# Antibody recognition of an Eggerthellaceae thioesterase domain-containing protein

Target, a thioesterase domain-containing protein from Eggerthellaceae: MFYERIGAKFVEIDEDHAVLLTPVVDDMLQPDGILHGGMSAYLAESTANNAAKYKAPDGVRVVGLELTSTHLLPVELGDTIRSIATPVRRGGKIQVWKVEQYRESDGQLFNVSQLTTYTKRMA

Starting binder, an antibody Fv: VH: QITLKESGPTLVKPTQTLTLTCTFSGFSLSNDAVTVSWIRQPPGKALEWLASIYVNDINYNNPSLKSRLTVTKDTSKNQVVLTMTNMDPVDTATYYCARVRDRPSGSRFFAIWGQGTLVTVSS VL: DIQMTQSPSSLSTSVGDRVTITCRASQDINKKLAWYQQKPGKAPKLLIYAASSLQSGVASRFSGSGSGTDFTFTISSLQPEDVATYFCQQDINYPFTFGQGTKLEIK

Antibody residues carry the prefix H: (heavy chain) or L: (light chain), and target residues carry none. Numbering is sequential along each chain.

The site was a surface of strands and adjoining loops. It combined nonpolar Val11, Val19 and Leu21 with acidic Glu12, Asp14, Glu104 and Asp106 and basic Arg82. The antibody approached mainly through its CDR-H2 and CDR-H3 loops.

All structures and binding outcomes here were predicted by a model, not measured. Each trial was built on and compared with the parent, the best design up to that point.

## 1. H:Asp102 and H:Ser107

Carrying asparagine in place of H:Asp102 and leucine in place of H:Ser107, the antibody was predicted to bind worse than the parent. In CDR-H3, the aspartate had formed a salt bridge with Arg82, which the serine only grazed. Losing that charge pair was a plausible cause, but the variant lacked a reliable pose and the leucine may have contributed.

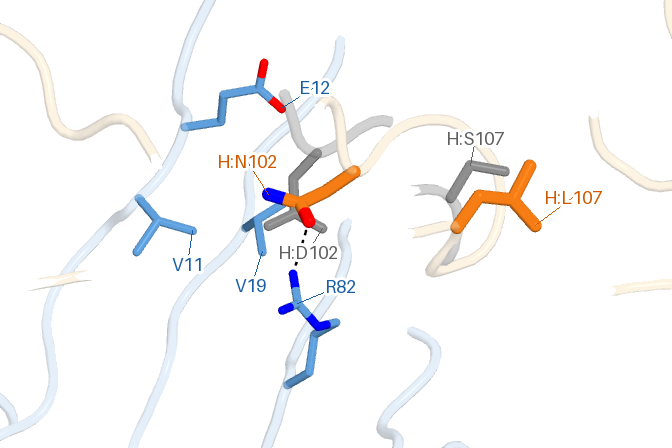
Asparagine at H:102 and leucine at H:107 (orange, old side chains gray) appear with target Glu12, Val19 and Arg82 (blue). Here and below, any dashes link polar atoms that lie close in one sampled model; the discussion ignores those that don't recur across predictions.

## 2. H:Tyr60

Phenylalanine in place of H:Tyr60 gave stronger predicted binding and was kept. This CDR-H2 residue exchanged a hydrogen bond to Thr80 for packing against Thr80 and Glu104, suggesting that the ring sat better without its hydroxyl. Elsewhere, L:Asn93 gained a hydrogen bond to the Asp106 backbone, while H:Pro104 lost contact with Thr86.

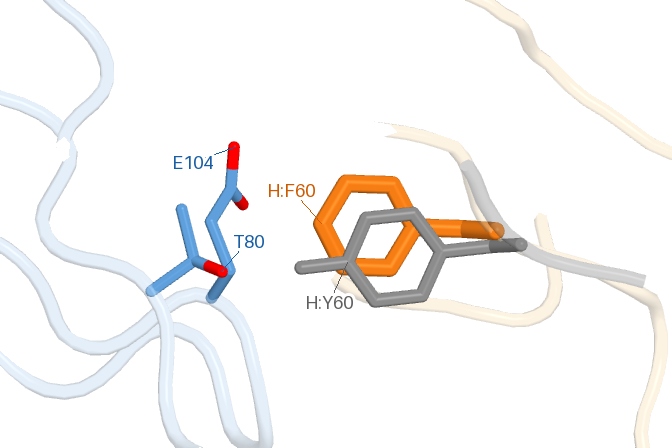
Phenylalanine at H:60 is shown with Thr80 and Glu104.

## 3. H:Pro104

For leucine in place of H:Pro104, the computed verdict was neutral, and proline stayed. It had rested against His17, whereas leucine found no lasting partner. Its CDR-H3 neighbour H:Arg103 took up contact with His17, perhaps offsetting the loss.

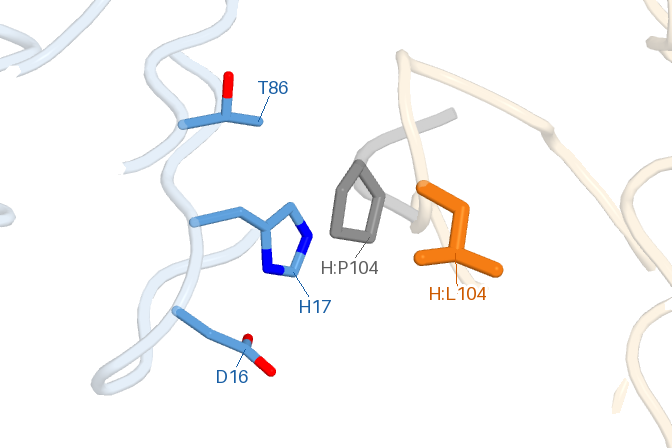
Leucine at H:104 is shown with Asp16, His17 and Thr86.

## 4. H:Arg103

The variant with histidine in place of H:Arg103 was modelled to engage the target more strongly and became the parent. Arginine had formed a salt bridge with Asp14, while histidine merely brushed Glu12 and His17. These contacts did not explain the gain.

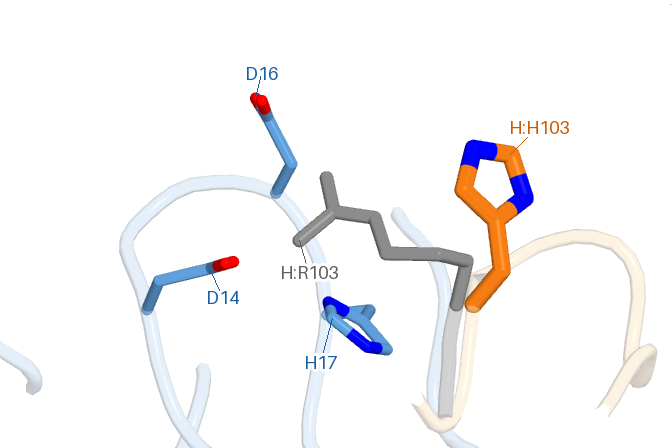
Histidine at H:103 is shown with Asp14, Asp16 and His17.

## 5. L:Asn93

When lysine was introduced in place of L:Asn93, predicted binding was unchanged, and the parent stood. Both side chains lay against Asp106 from CDR-L3. The added positive charge formed no salt bridge despite this acidic neighbour.

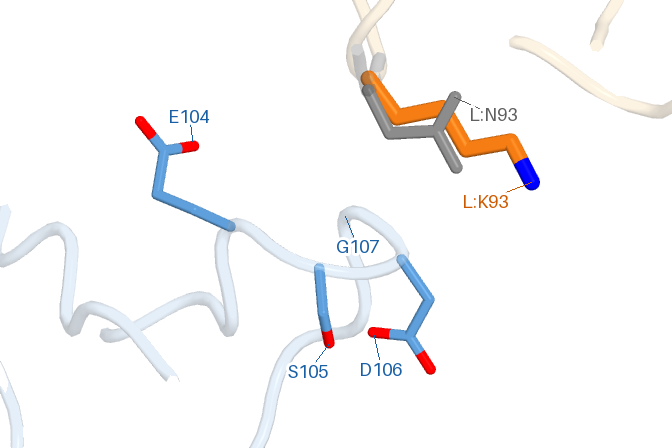
Lysine at L:93 appears with the target loop from Glu104 to Gly107.

## 6. Alanine at H:108

Alanine in place of H:Arg108 sharply lowered predicted affinity. The CDR-H3 arginine had formed a salt bridge with Glu104 and lain against Arg82 despite their like charges, an arrangement that nearby carboxylates can stabilize. A methyl group presumably reached neither residue, and the variant could not be placed with confidence.

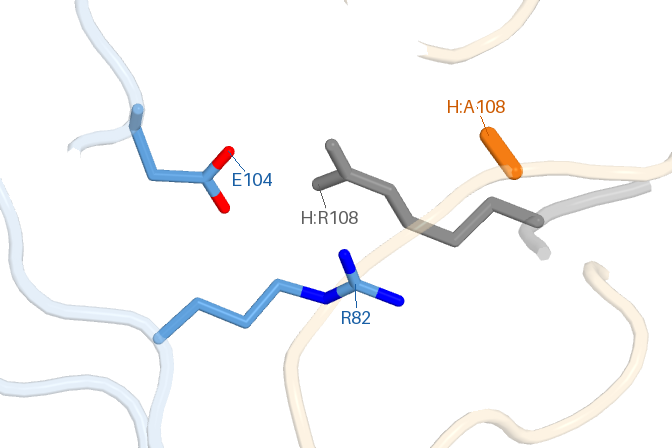
Alanine at H:108, laid onto the parent's pose, appears with Arg82 and Glu104.

## 7. Glutamine at H:108

Carrying glutamine in place of H:Arg108, the antibody was predicted to bind far worse. Glutamine can donate hydrogen bonds but has no charge to pair with Glu104. Polarity alone seemed insufficient, although the uncertain pose left the new contacts unknown.

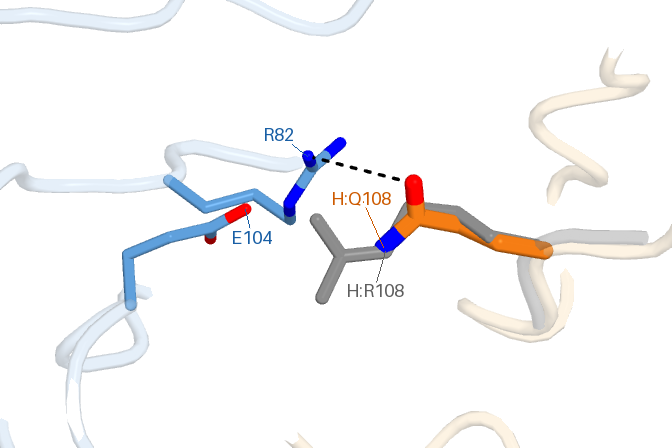
Glutamine at H:108 is shown with Arg82 and Glu104.

## 8. Aspartate at H:108

Aspartate in place of H:Arg108 gave much weaker computed binding, with no dependable pose. It removed the partner of Glu104 and might have repelled that residue. Any attraction to Arg82 apparently failed to compensate.

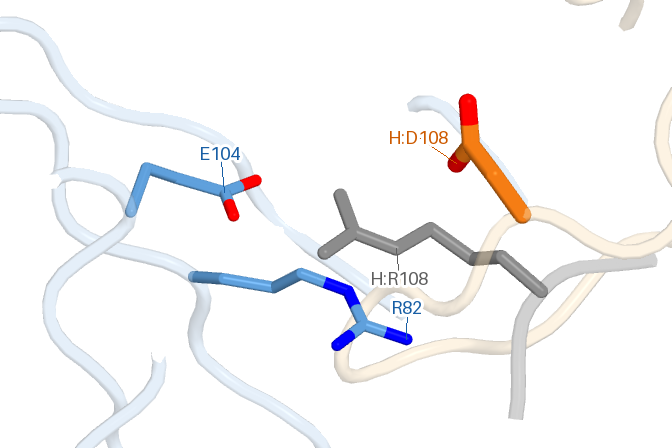
Aspartate at H:108, laid onto the parent's pose, appears with Arg82 and Glu104.

## 9. H:Val100 and L:Ile92

For leucine in place of both H:Val100 and L:Ile92, the predicted verdict was favorable, and both changes were carried forward. In CDR-H3, the longer leucine just reached Glu12, where valine had made no stable target contact. In CDR-L3, leucine met Gly107 as isoleucine had. These small differences did not reveal which change helped.

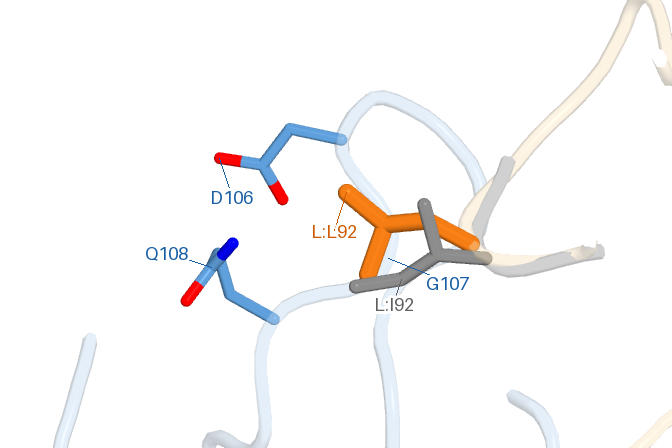
Leucine at L:92 is shown with Asp106, Gly107 and Gln108.

## 10. H:Asp102 and H:Gly106

The variant with tyrosine in place of H:Asp102 and lysine in place of H:Gly106 was modelled to engage far less strongly. Both original residues had held Arg82, aspartate by a salt bridge and glycine by a backbone hydrogen bond. Added bulk and positive charge probably suited that spot poorly, but no trustworthy pose emerged to show how.

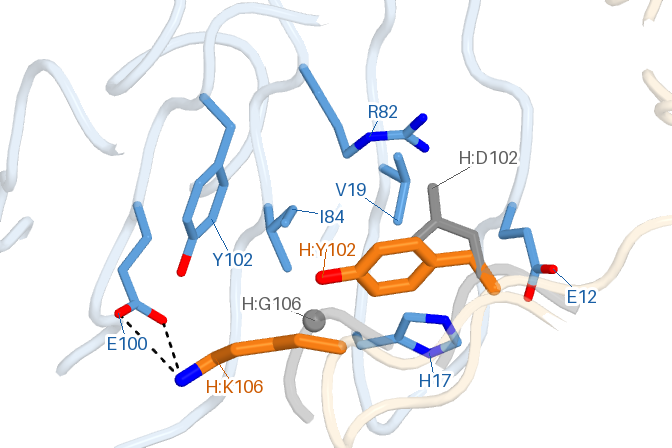
Tyrosine at H:102 and lysine at H:106 appear with Glu12, His17, Val19 and Arg82.

## 11. L:Leu92 and L:Asn93

With isoleucine in place of L:Leu92 and lysine in place of L:Asn93, the prediction was no change in binding, and neither was adopted. Packing against Gly107 and Asp106 persisted, and L:Tyr94 gained contact with Glu104. This part of the interface appeared tolerant.

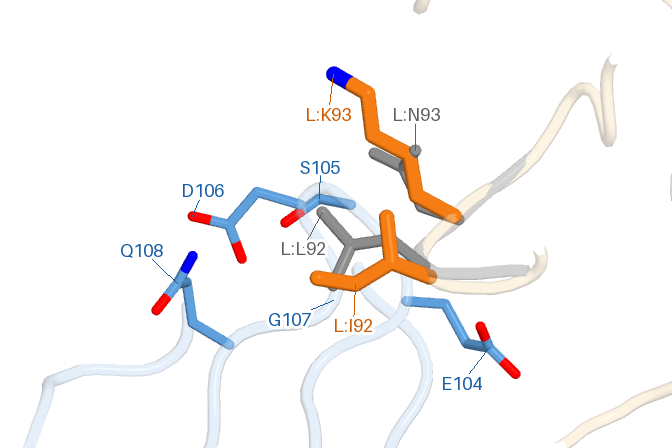
Isoleucine at L:92 and lysine at L:93 appear with the target loop from Glu104 to Gln108.

## 12. H:Leu100 and H:Asp102

Proline in place of H:Leu100, with glycine in place of H:Asp102, greatly lowered predicted affinity. Glycine kept the backbone hydrogen bond to Glu12 but lost the one to His17, the packing against Glu12 and Val19, and the Arg82 salt bridge. Proline skimmed Glu12 as leucine had. The lost contacts pointed toward the missing aspartate, though proline could also have strained the loop.

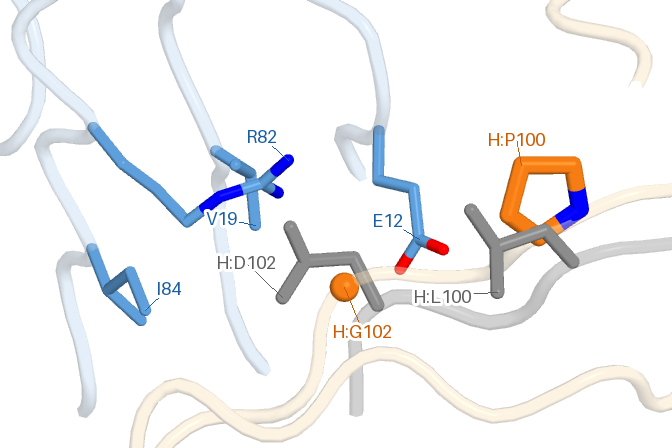
Proline at H:100 and glycine at H:102 appear with Glu12, Val19 and Arg82.

## 13. H:Ala33 and H:Arg108

Carrying leucine in place of H:Ala33 and serine in place of H:Arg108, the antibody was expected to bind far worse, and its pose was unresolved. The CDR-H1 alanine had sat against Val11, where leucine might be crowded. However, losing the arginine's contacts with Arg82 and Glu104 could alone have accounted for the drop.

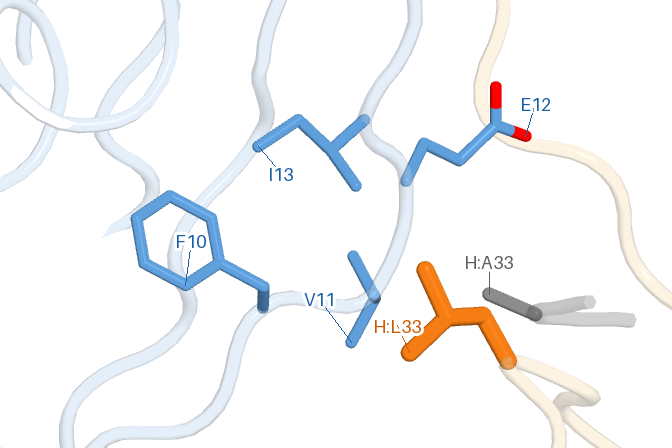
Leucine at H:33 appears with the target strand from Phe10 to Ile13.

## 14. H:Arg108 and L:Asn93

Methionine in place of H:Arg108, with glycine in place of L:Asn93, gave much weaker predicted binding and no reliable placement. Methionine offered length but no charge for Glu104, and glycine removed the side chain that had met Asp106. Their effects could not be separated.

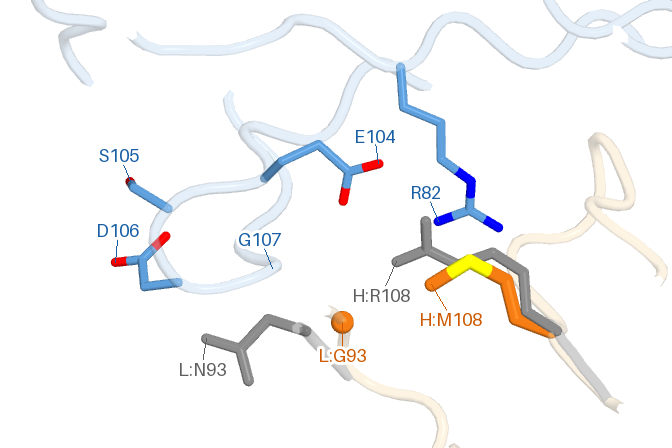
Methionine at H:108 and glycine at L:93, laid onto the parent's pose, appear with Arg82, Glu104 and Asp106.

## 15. H:Tyr54 and H:Ile58

For valine in place of H:Tyr54 and glutamine in place of H:Ile58, the computed verdict was unfavorable. In CDR-H2, tyrosine had covered Val11 and Leu21, and isoleucine had met Lys9, Leu21 and Pro23. Both replacements touched only Lys9. The antibody shifted, gaining a backbone hydrogen bond between H:Ala33 and Ile13 but losing packing at Thr80 and Gly107. The shorter valine and polar glutamine probably covered the nonpolar patch too poorly.

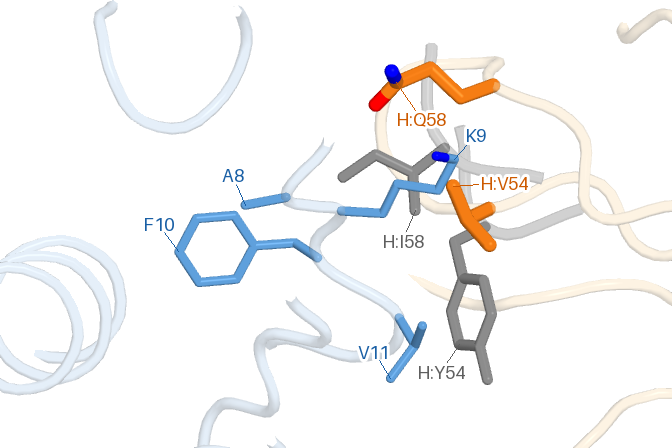
Valine at H:54 and glutamine at H:58 appear with Lys9 and Val11, with the parent laid onto the new pose.

## 16. Tyrosine at H:108

The variant with tyrosine in place of H:Arg108 was modelled to engage far more weakly, without a credible pose. An aromatic ring can stack against an arginine such as Arg82, but it cannot supply the salt bridge to Glu104. Size seemed no substitute for charge.

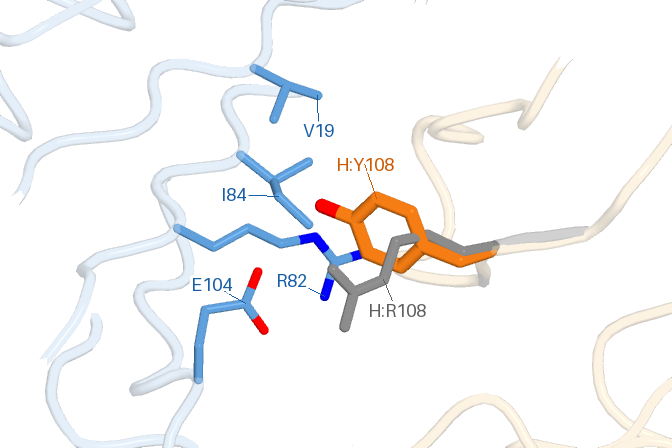
Tyrosine at H:108, laid onto the parent's pose, appears with Val19, Arg82, Ile84 and Glu104.

## 17. H:Tyr54 and L:Asn93

With methionine in place of H:Tyr54 and lysine in place of L:Asn93, predicted binding improved, and both were kept. Methionine preserved packing against Val11 and Leu21, as lysine did against Asp106. H:Arg99 gained a salt bridge with Glu12 and L:Tyr94 met Glu104, while H:Ile58 left Leu21. Lysine's earlier neutrality hinted that flexible methionine helped, but methionine was never tried alone.

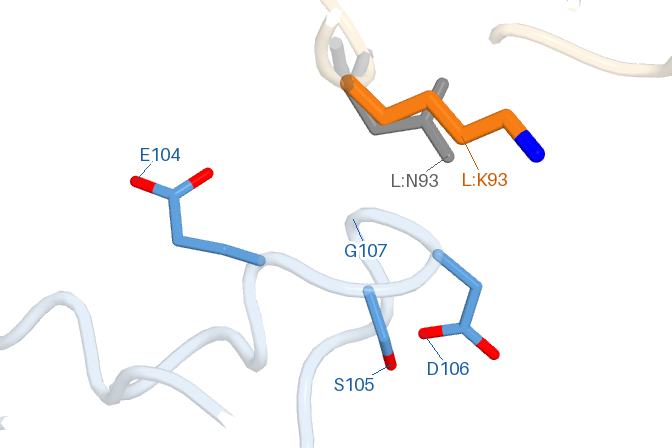
Lysine at L:93 is shown with Glu104, Ser105, Asp106 and Gly107.

## What the target wants from a binder

The best design came from trial 17: VH: QITLKESGPTLVKPTQTLTLTCTFSGFSLSNDAVTVSWIRQPPGKALEWLASIMVNDINFNNPSLKSRLTVTKDTSKNQVVLTMTNMDPVDTATYYCARLRDHPSGSRFFAIWGQGTLVTVSS VL: DIQMTQSPSSLSTSVGDRVTITCRASQDINKKLAWYQQKPGKAPKLLIYAASSLQSGVASRFSGSGSGTDFTFTISSLQPEDVATYFCQQDLKYPFTFGQGTKLEIK

It differed from the start by H:Met54, H:Phe60, H:Leu100, H:His103, L:Leu92 and L:Lys93. Its interface was confidently modelled, and its predicted binding was far better than the start's.

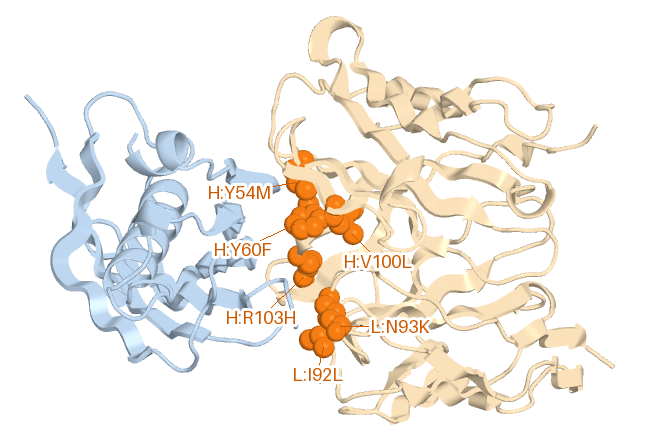
The final complex shows the target in pale blue and the antibody in pale orange, with changed side chains as orange spheres.

The predictions favor a CDR-H3 that matches the charges around Arg82. That means aspartate at H:102 to pair with it, and arginine at H:108 to lie alongside it and reach Glu104. In the best design, H:Gly106 added a backbone hydrogen bond to Arg82, while H:Arg99 and H:Arg101 paired with Glu12 and Asp14.

Around this core, they favor nonpolar side chains in CDR-H2: one at H:54 long enough to cover Val11 and Leu21, and phenylalanine at H:60 against Thr80 and Glu104. CDR-L3 appears more permissive, accepting leucine or isoleucine at L:92 and asparagine or lysine at L:93. The predictions argue against neutral or acidic residues at H:108. On the evidence of paired changes only, they also disfavor removing the acid at H:102, or combining a short side chain at H:54 with a polar one at H:58.